Fitting a minibinder to a bacterial peroxiredoxin

A tryptophan on a surface loop, with a phenylalanine and a histidine close by, was the landmark of this binding site. It belongs to the target, a peroxiredoxin from Micrococcaceae. Every structure here, and every judgment of whether a change helped binding, was computed rather than measured.

The target sequence: MVTGSSLPAPAAGQHAPAFALSNQYGELIESSAMGEDAFFLVFYPFAFSAVCGSELEELQKIHSEFTAQGVRILGISVDHKFALRTYAEQIHCGFDLLADFWPHGAVAKRYGAFNLESGAATRNTFLIQGERIIDSFSSPIHQARAITRYRQALELLK

The starting minibinder, 91 residues long: HRRFVREDARELIRDARELIKEAREIGDPEAARLIPELAALIEEAEKKLEDDDDDDDDDDDEIRSLVQRLLDLAEQLRRRLWRVIREREQQ

Here is the predicted structure of the unmutated complex.
Amino acid sequence: MVTGSSLPAPAAGQHAPAFALSNQYGELIESSAMGEDAFFLVFYPFAFSAVCGSELEELQKIHSEFTAQGVRILGISVDHKFALRTYAEQIHCGFDLLADFWPHGAVAKRYGAFNLESGAATRNTFLIQGERIIDSFSSPIHQARAITRYRQALELLK
Amino acid sequence: HRRFVREDARELIRDARELIKEAREIGDPEAARLIPELAALIEEAEKKLEDDDDDDDDDDDEIRSLVQRLLDLAEQLRRRLWRVIREREQQ
């Protein structure tokens, strides 16, 4: 039984918890620096799993649809930035993967996207703009989030 | 790129030192047992990074190997610290 797999996530319209994390290349990515730019924050359990790889590869295939609208994709897991760099290279991922490494899963916890039993992030996605949650969705740990759901979220942006 | 390997090593060393600091504060015996080996790897890696002979490809391979070993131990320490923190919060 999966207990504590996710605390209540912030709902649409609520404040998006702040973060400042390194990406896979050691660059600091700060939510406060996004201004009014919209971005997806895509939690996933850990690098190198088959579901995570397939899911992130599918997102990479349509990444141009996001960038055409000025929308960033930020993946986030508890992995160290070195593991994330290797992972990104293996799956040819061109968007940022953020390391929620230490304190362990602290950002995931603030988003209600942390599984207390496994010590890994859940599969929650948040669309954020102006420090506010615009949309959110999730899938079970063994199921990729659907690309069509990302496209639906994109249509919510003005 | 050579610059990325050395930069990666420096960043990992900073992360590993933070974990060592946390391990000392938390006081868990299992976490503490990882500190000597991790500290020795940090010292070895810092020595390699201060070497001006960075044109030598063998040095870069040695740095990559040290980075992987550092990462493996840092991950072990981080997971142990997470478990200890979780257990203490549940008490």
């Amino acid at each position: 039984m999966v207990t504590g797999s996710s605390l209540p996530a912030p709902a649409a319209g609520q404040h998006a918890p702040a973060f400042a994390l390194s990406n896979q290349y050691g660059e600091l990515i700060e939510s406060s620096a996004m201004g009014e730019d919209a971005f997806f924050l895509v939690f996933y359990p850990f690098a190198f799993s088959a579901v995570c790889g397939s899911e992130l590869e599918e997102l990479q295939k349509i990444h141009s649809e996001f960038t055409a609208q000025g929308v960033r994709i930020l993946g986030i897991s508890v992995d160290h930035k070195f593991a994330l760099r290797t992972y990104a290279e293996q799956i040819h991922c061109g968007f940022d993967l953020l390391a929620d490494f230490w304190p362990h899963g602290a950002v995931a916890k603030r988003y209600g996207a942390f599984n207390l039993e496994s010590g890994a992030a859940t599969r929650n996605t948040f669309l954020i703009q102006g420090e506010r949650i615009i949309d959110s969705f999730s899938s079970p740990i063994h199921q990729a989030r659907a690309i069509t759901r990302y496209r639906q979220a994109l249509e919510l942006l003005k | 790129h050579r610059r990325f390997v050395r930069e990666d090593a420096r960043e990992l060393i900073r992360d590993a030192r933070e974990l060592i600091k946390e391990a000392r504060e938390i006081g868990d015996p299992e976490a503490a047992r990882l500190i000597p080996e991790l500290a020795a790897l940090i010292e070895e890696a810092e020595k390699k990074l201060e070497d001006d002979d960075d044109d030598d490809d063998d040095d870069d391979d040695e740095i990559r190997s040290l980075v992987q070993r550092l990462l493996d131990l840092a991950e072990q320490l981080r997971r142990r610290l997470w478990r200890v923190i979780r257990e203490r919060e549940q008490q």

The binder met the target with its first and third helices. Its Leu19, Glu22, Arg78, Leu81 and Ile85 gathered around that tryptophan, Trp102, while its acidic Asp8, Glu11 and Asp15 paired with the target's Arg85, Lys81 and His80, respectively. Each trial modified the best design so far, called the reference, and was compared with it.

Trial 1 changed Arg79 to Met and Trp82 to Phe, both in the binder's third helix. The way I see it, the pair was a predicted gain for binding. The tryptophan had rested against the target's His104, Phe114 and Gly119, and the smaller phenylalanine kept those neighbours while adding Leu116. Met79 grazed target His104, where arginine had found no lasting partner. Binder Arg78 also gained a hydrogen bond to the backbone of target Phe101, and binder Arg86 settled against Leu116. The helix may have seated more snugly, though neither change could be credited alone. Both were carried forward.

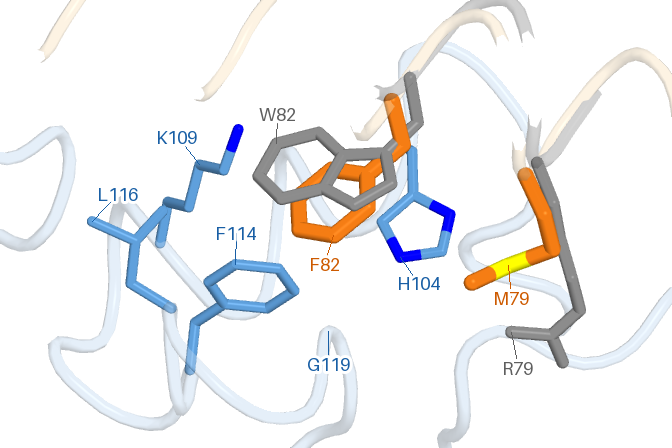
Trp82 to Phe and Arg79 to Met, with old side chains in gray, new ones in orange, and target residues including His104, Phe114 and Leu116 in blue. Here and below, any dashes link polar atoms that lie close in one sampled model; the text follows the consensus of the predictions, so the two can differ.

Trial 2 changed Glu11 to Ser in the first helix. This was expected to leave the complex about as stable as before. Glutamate had lain against target Lys81 and formed a salt bridge with it, whereas serine offered a hydrogen bond. An exposed salt bridge is often worth little in water, which may explain the even trade. The reference stayed.

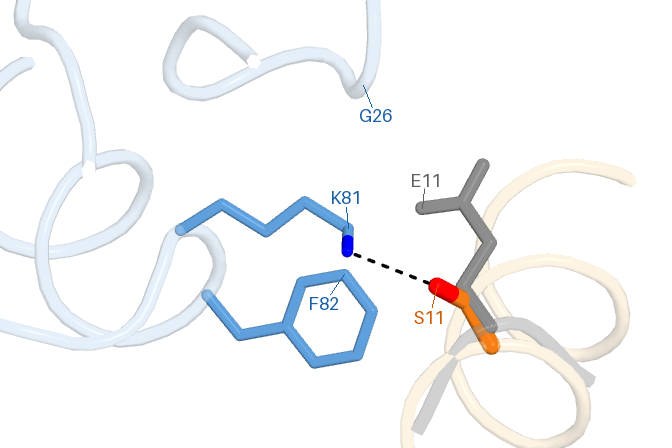
Glu11 to Ser beside the target's Lys81 and Phe82.

Trial 3 changed Arg3 to Phe in the binder's opening loop. The computed verdict: an equivalent binder. Neither side chain made steady contact with the target, so in this setting there was apparently nothing to lose or gain. The change was not kept.

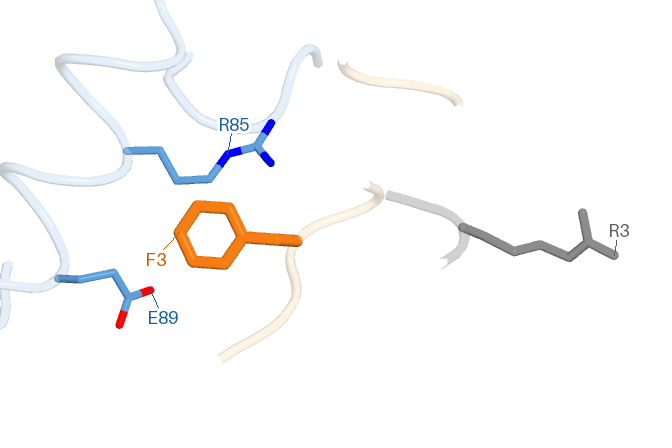
Arg3 to Phe near the target's Arg85 and Glu89, with the old binder laid onto the new pose.

Trial 4 changed Leu12 to Gln in the first helix and Leu71 to Tyr in the third. With these, the binder was predicted to hold the target far less firmly. Both leucines had leaned on target His80, and the variant could not be placed reliably, leaving no new contacts to read. A polar amide and a bulky ring plausibly disrupted a compact nonpolar patch, but either could have been responsible. Both leucines stayed.

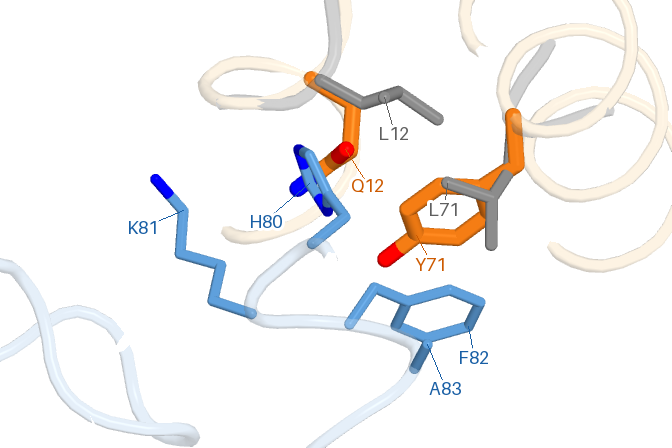
Leu12 to Gln and Leu71 to Tyr, laid onto the earlier pose near the target's His80, Phe82 and Ala83.

Trial 5 changed Gln68 to Met and Glu75 to Lys in the third helix. The variant was modelled as a far worse binder than the reference. Met68 reached the target's Phe82, where glutamine had made no steady contact, but Lys75 lost the glutamate's light touch on target His80 and Phe101, and the binder shifted. Those small local differences did not explain so large a loss, although the charge reversal may have disturbed the docking. Both were dropped.

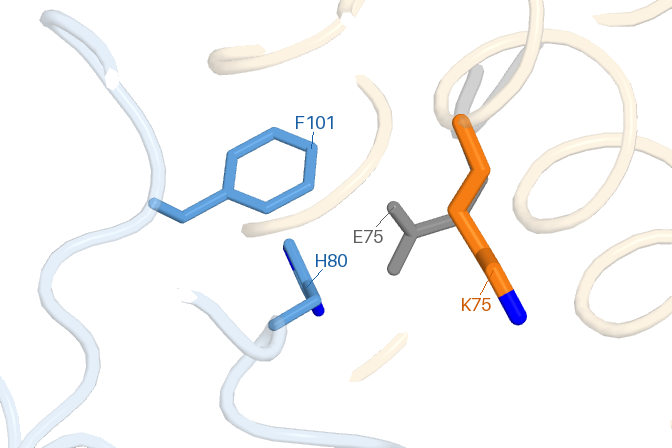
Glu75 to Lys beside the target's His80 and Phe101.

Trial 6 changed Arg78 to Trp and Met79 to Ser. As I read the prediction, this was a large loss for binding. Binder Arg78 had lain against the target's Phe101, Trp102 and His104, hydrogen bonding to His104 and the backbone of Val78 and Phe101. Tryptophan instead sat on target His80, Phe82 and Ala83 in a displaced pose, and Ser79 lost methionine's faint contact. Binder Glu89 gained a salt bridge to target Lys109, but the one from Glu11 to target Lys81 broke. Probably a rigid ring could not replace a slender hydrogen bond donor. The reference stood.

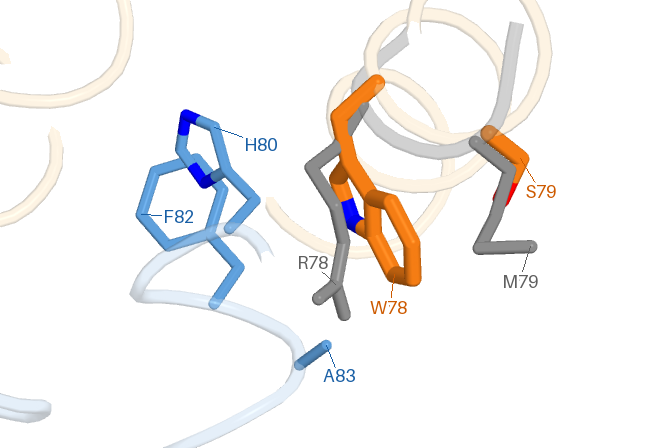
Arg78 to Trp and Met79 to Ser near the target's His80, Phe82 and Ala83, with the old binder laid onto the new pose.

Trial 7 changed the binder's Leu19 to Trp, Leu71 to Ala and Phe82 to Met. Together they were expected to weaken the complex greatly. Leu19 had covered target Phe101 and Trp102, Leu71 had met His80, and the binder's ring had occupied the patch around target Phe114. No trustworthy arrangement emerged for the variant. Crowding one spot while hollowing out another was a possible cause, and none of the changes was retained.

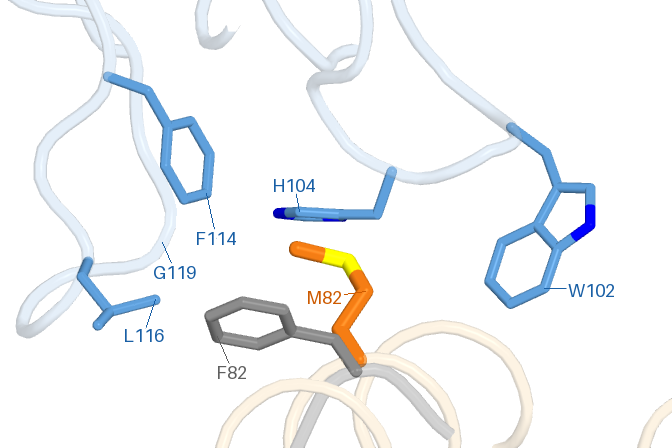
Binder Phe82 to Met, laid onto the earlier pose near the target's His104, Phe114 and Leu116.

Trial 8 changed Arg78 to Gln alone. The predicted verdict: a binder on a par with the reference. Glutamine reproduced arginine's hydrogen bonds and rested on the same target rings. Elsewhere, binder Asp15 and Leu71 picked up contact with target His80 and Ala83, respectively. This suggested that position 78 needed a slim side chain able to donate hydrogen bonds, with positive charge optional. The reference kept arginine.

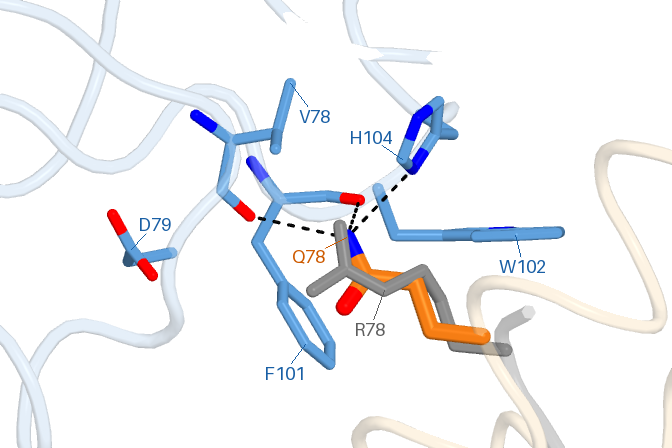
Arg78 to Gln among the target's Val78, Phe101, Trp102 and His104.

Trial 9 changed Phe4 to Gln, Asp15 to Tyr and Arg86 to Trp. With these, the modelled binder held the target much less firmly. Phe4, in the opening loop, had only brushed target Arg85, but Asp15 had hydrogen bonded to target His80, and Arg86 to the backbone of target Leu116 and Glu117. The variant's position was too uncertain to interpret. Replacing those polar links with large rings seemed the likeliest trouble, and the set was discarded.

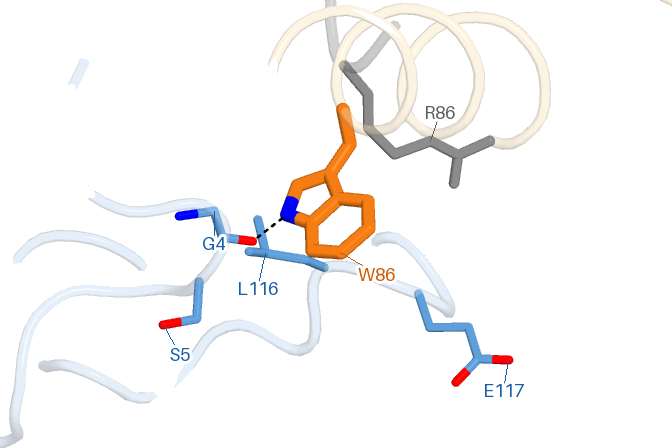
Arg86 to Trp near the target's Leu116 and Glu117.

Trial 10 changed Ala74 to Leu in the third helix. To my eye, this was a clear computed gain for binding. Alanine had not reached the target, whereas leucine lay against its Phe101, and nearby binder Leu71 gained contact with target Ala83. Here the credit belonged to a single change, which probably worked by covering more of an aromatic ring with nonpolar surface. Leu74 joined the reference.

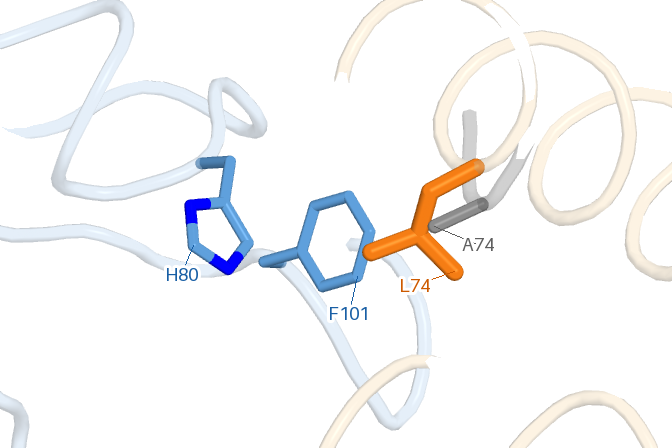
Ala74 to Leu beside the target's His80 and Phe101.

Trial 11 changed the binder's Asp15 to Val, Phe82 to Tyr and Arg86 to Trp. The variant was predicted to be a much poorer binder than the reference. Val15 touched target Trp102 but could not hydrogen bond to His80. Trp86 lay on target Leu116 and Glu117 without arginine's bonds to their backbone, although Tyr82 kept the ring's contacts and added a bond to the Leu116 backbone. Binder Leu74 also slipped off target Phe101. As in trial 9, positions 15 and 86 changed together, so both remained suspects. Nothing was kept.

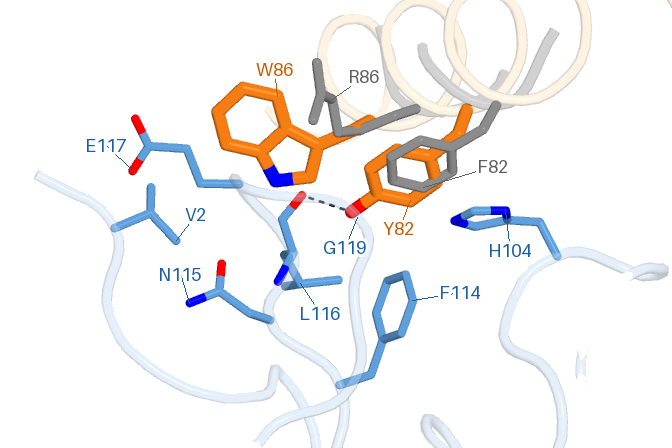
Binder Phe82 to Tyr and Arg86 to Trp near the target's Phe114, Leu116 and Glu117.

Trial 12 changed Asp8 to Glu, Glu11 to Ala and Glu22 to Met along the first helix. The combination was expected to weaken the complex. Glu8 preserved the salt bridge to target Arg85, and Met22 still met target Trp102. Ala11 touched the target's Phe82 but, unlike glutamate or serine, offered Lys81 no polar partner. That was a plausible cost, though not an isolated one. The reference was unchanged.

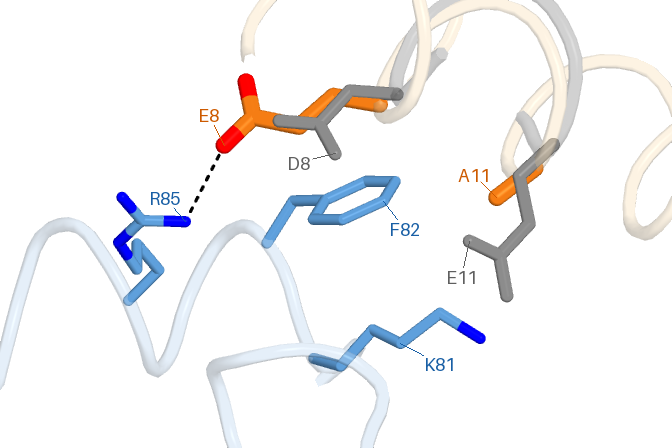
Asp8 to Glu and Glu11 to Ala facing the target's Lys81, Phe82 and Arg85.

Trial 13 changed Leu12 to Ile, Arg78 to Gln and Leu81 to Ile. The modelled verdict: an improved binder. Ile12 touched both His80 and Phe82 of the target, where the reference's leucine had touched only Phe82. Gln78 maintained the hydrogen bonds, and Ile81 stayed against target Trp102. Since glutamine alone had been neutral earlier, a better fit from the isoleucines was a reasonable guess. All three went forward.

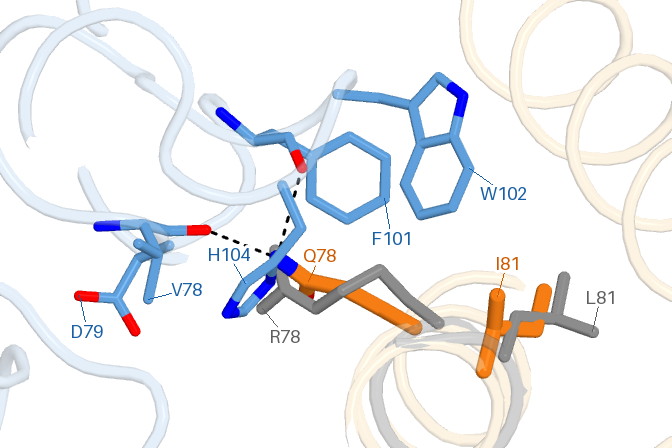
Arg78 to Gln and Leu81 to Ile beside the target's Phe101, Trp102 and His104.

Trial 14 changed Arg3 to Phe, Phe4 to Ser and Glu11 to Ser. With these, the binder was predicted to hold the target more firmly. Position 3, previously idle, now rested on target Tyr25 and Arg85, and binder His1 also reached Tyr25. Ser11 replaced the salt bridge to target Lys81 with a hydrogen bond, while position 4 had no steady contact before or after. Phe3 and Ser11 had each been neutral alone, so Ser4 may have let the loop rearrange, though the reference had also changed since then. This became the reference.

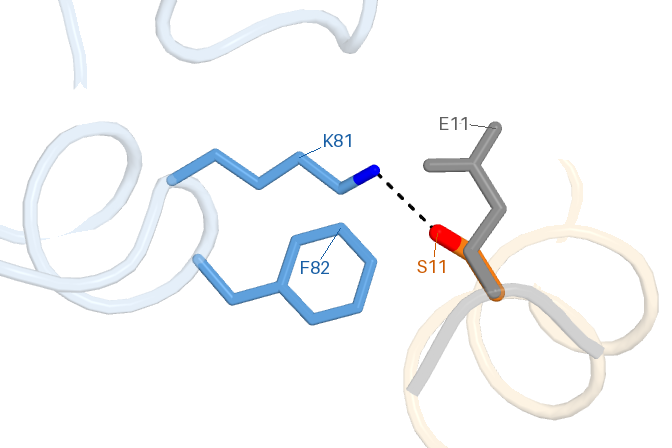
Glu11 to Ser next to the target's Lys81 and Phe82.

Trial 15 changed Glu22 to Asp in the first helix and Leu70 to Phe in the third. The variant was computed to be about as good a binder as the reference. Asp22 stayed against target Trp102 and added a hydrogen bond to it, position 70 remained out of contact, and binder Leu74 lost touch with target Phe101. Gain and loss may have cancelled. Neither change was adopted.

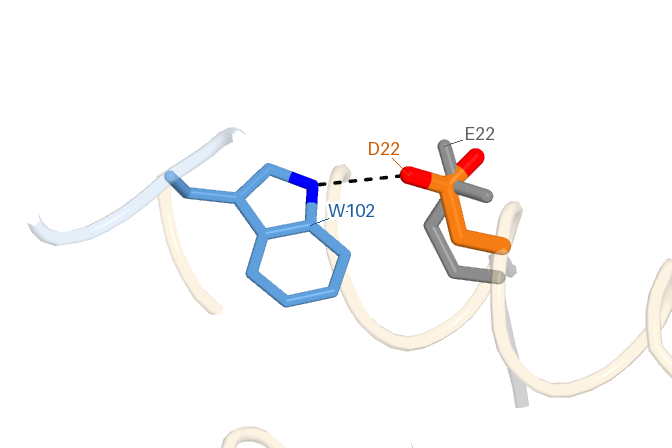
Glu22 to Asp beside the target's Trp102.

Trial 16 changed His1 to Ser, Asp8 to Arg and Glu22 to Asp. The way I see it, this was a predicted loss for binding. Arg8 put a positive charge beside target Arg85, where aspartate had made a salt bridge. Ser1 let go of target Tyr25, binder Arg2 took its place, and Phe3 moved to the target's Gly26 and Phe82. Asp22 again bonded to target Trp102. Charge repulsion seemed the likeliest cause, perhaps alongside the rearranged loop. The changes were set aside.

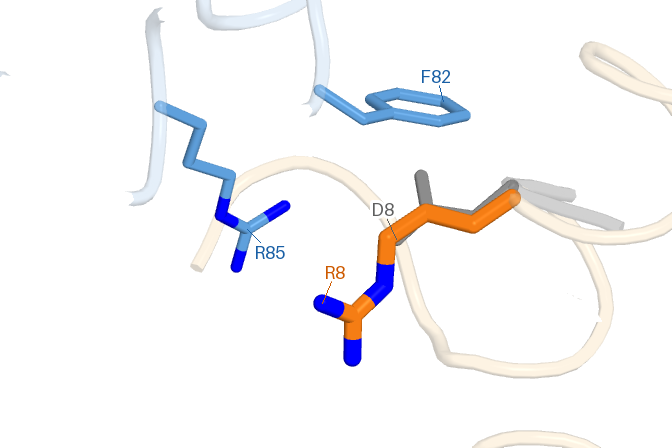
Asp8 to Arg near the target's Phe82 and Arg85.

The best design overall came from trial 14 and was predicted to bind far better than the start, with a confidently modelled interface.

Its sequence: HRFSVREDARSIIRDARELIKEAREIGDPEAARLIPELAALIEEAEKKLEDDDDDDDDDDDEIRSLVQRLLDLLEQLQMRIFRVIREREQQ

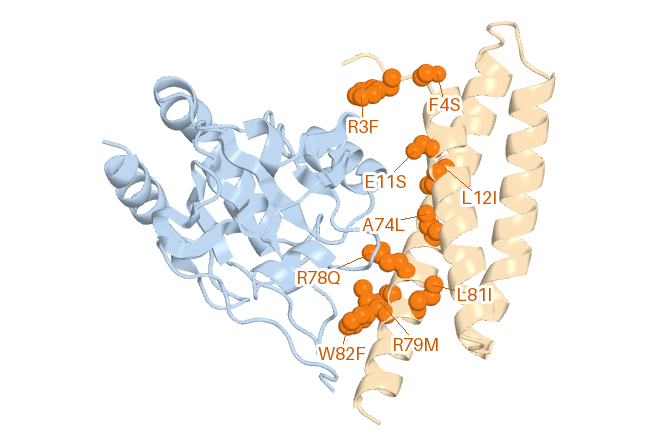
The whole final complex, with the target pale blue, the binder pale orange, and side chains that differ from the start as orange spheres.

The predictions favored nonpolar cover for this target's rings: binder Leu19, Leu74 and Ile81 around target Phe101 and Trp102, and binder Ile12, Val67 and Leu71 around target His80 and Phe82. Leu74 had the most direct evidence. The favored combinations also put phenylalanine at binder position 82, by target Phe114 and Leu116, and at position 3, by target Tyr25, with serine at position 4.

They also favored well-placed polar groups: glutamine or arginine at binder position 78 and arginine at 86 to bond with the target's backbone, aspartate at 15 for His80, an acid at 8 for Arg85, and serine or glutamate at 11 for Lys81. The things to avoid, all inferred from grouped changes, were large rings in place of the hydrogen bonding side chains at 15, 78 and 86, drastic shifts in size or polarity at 12, 19 and 71, and positive charge at 8 or 75.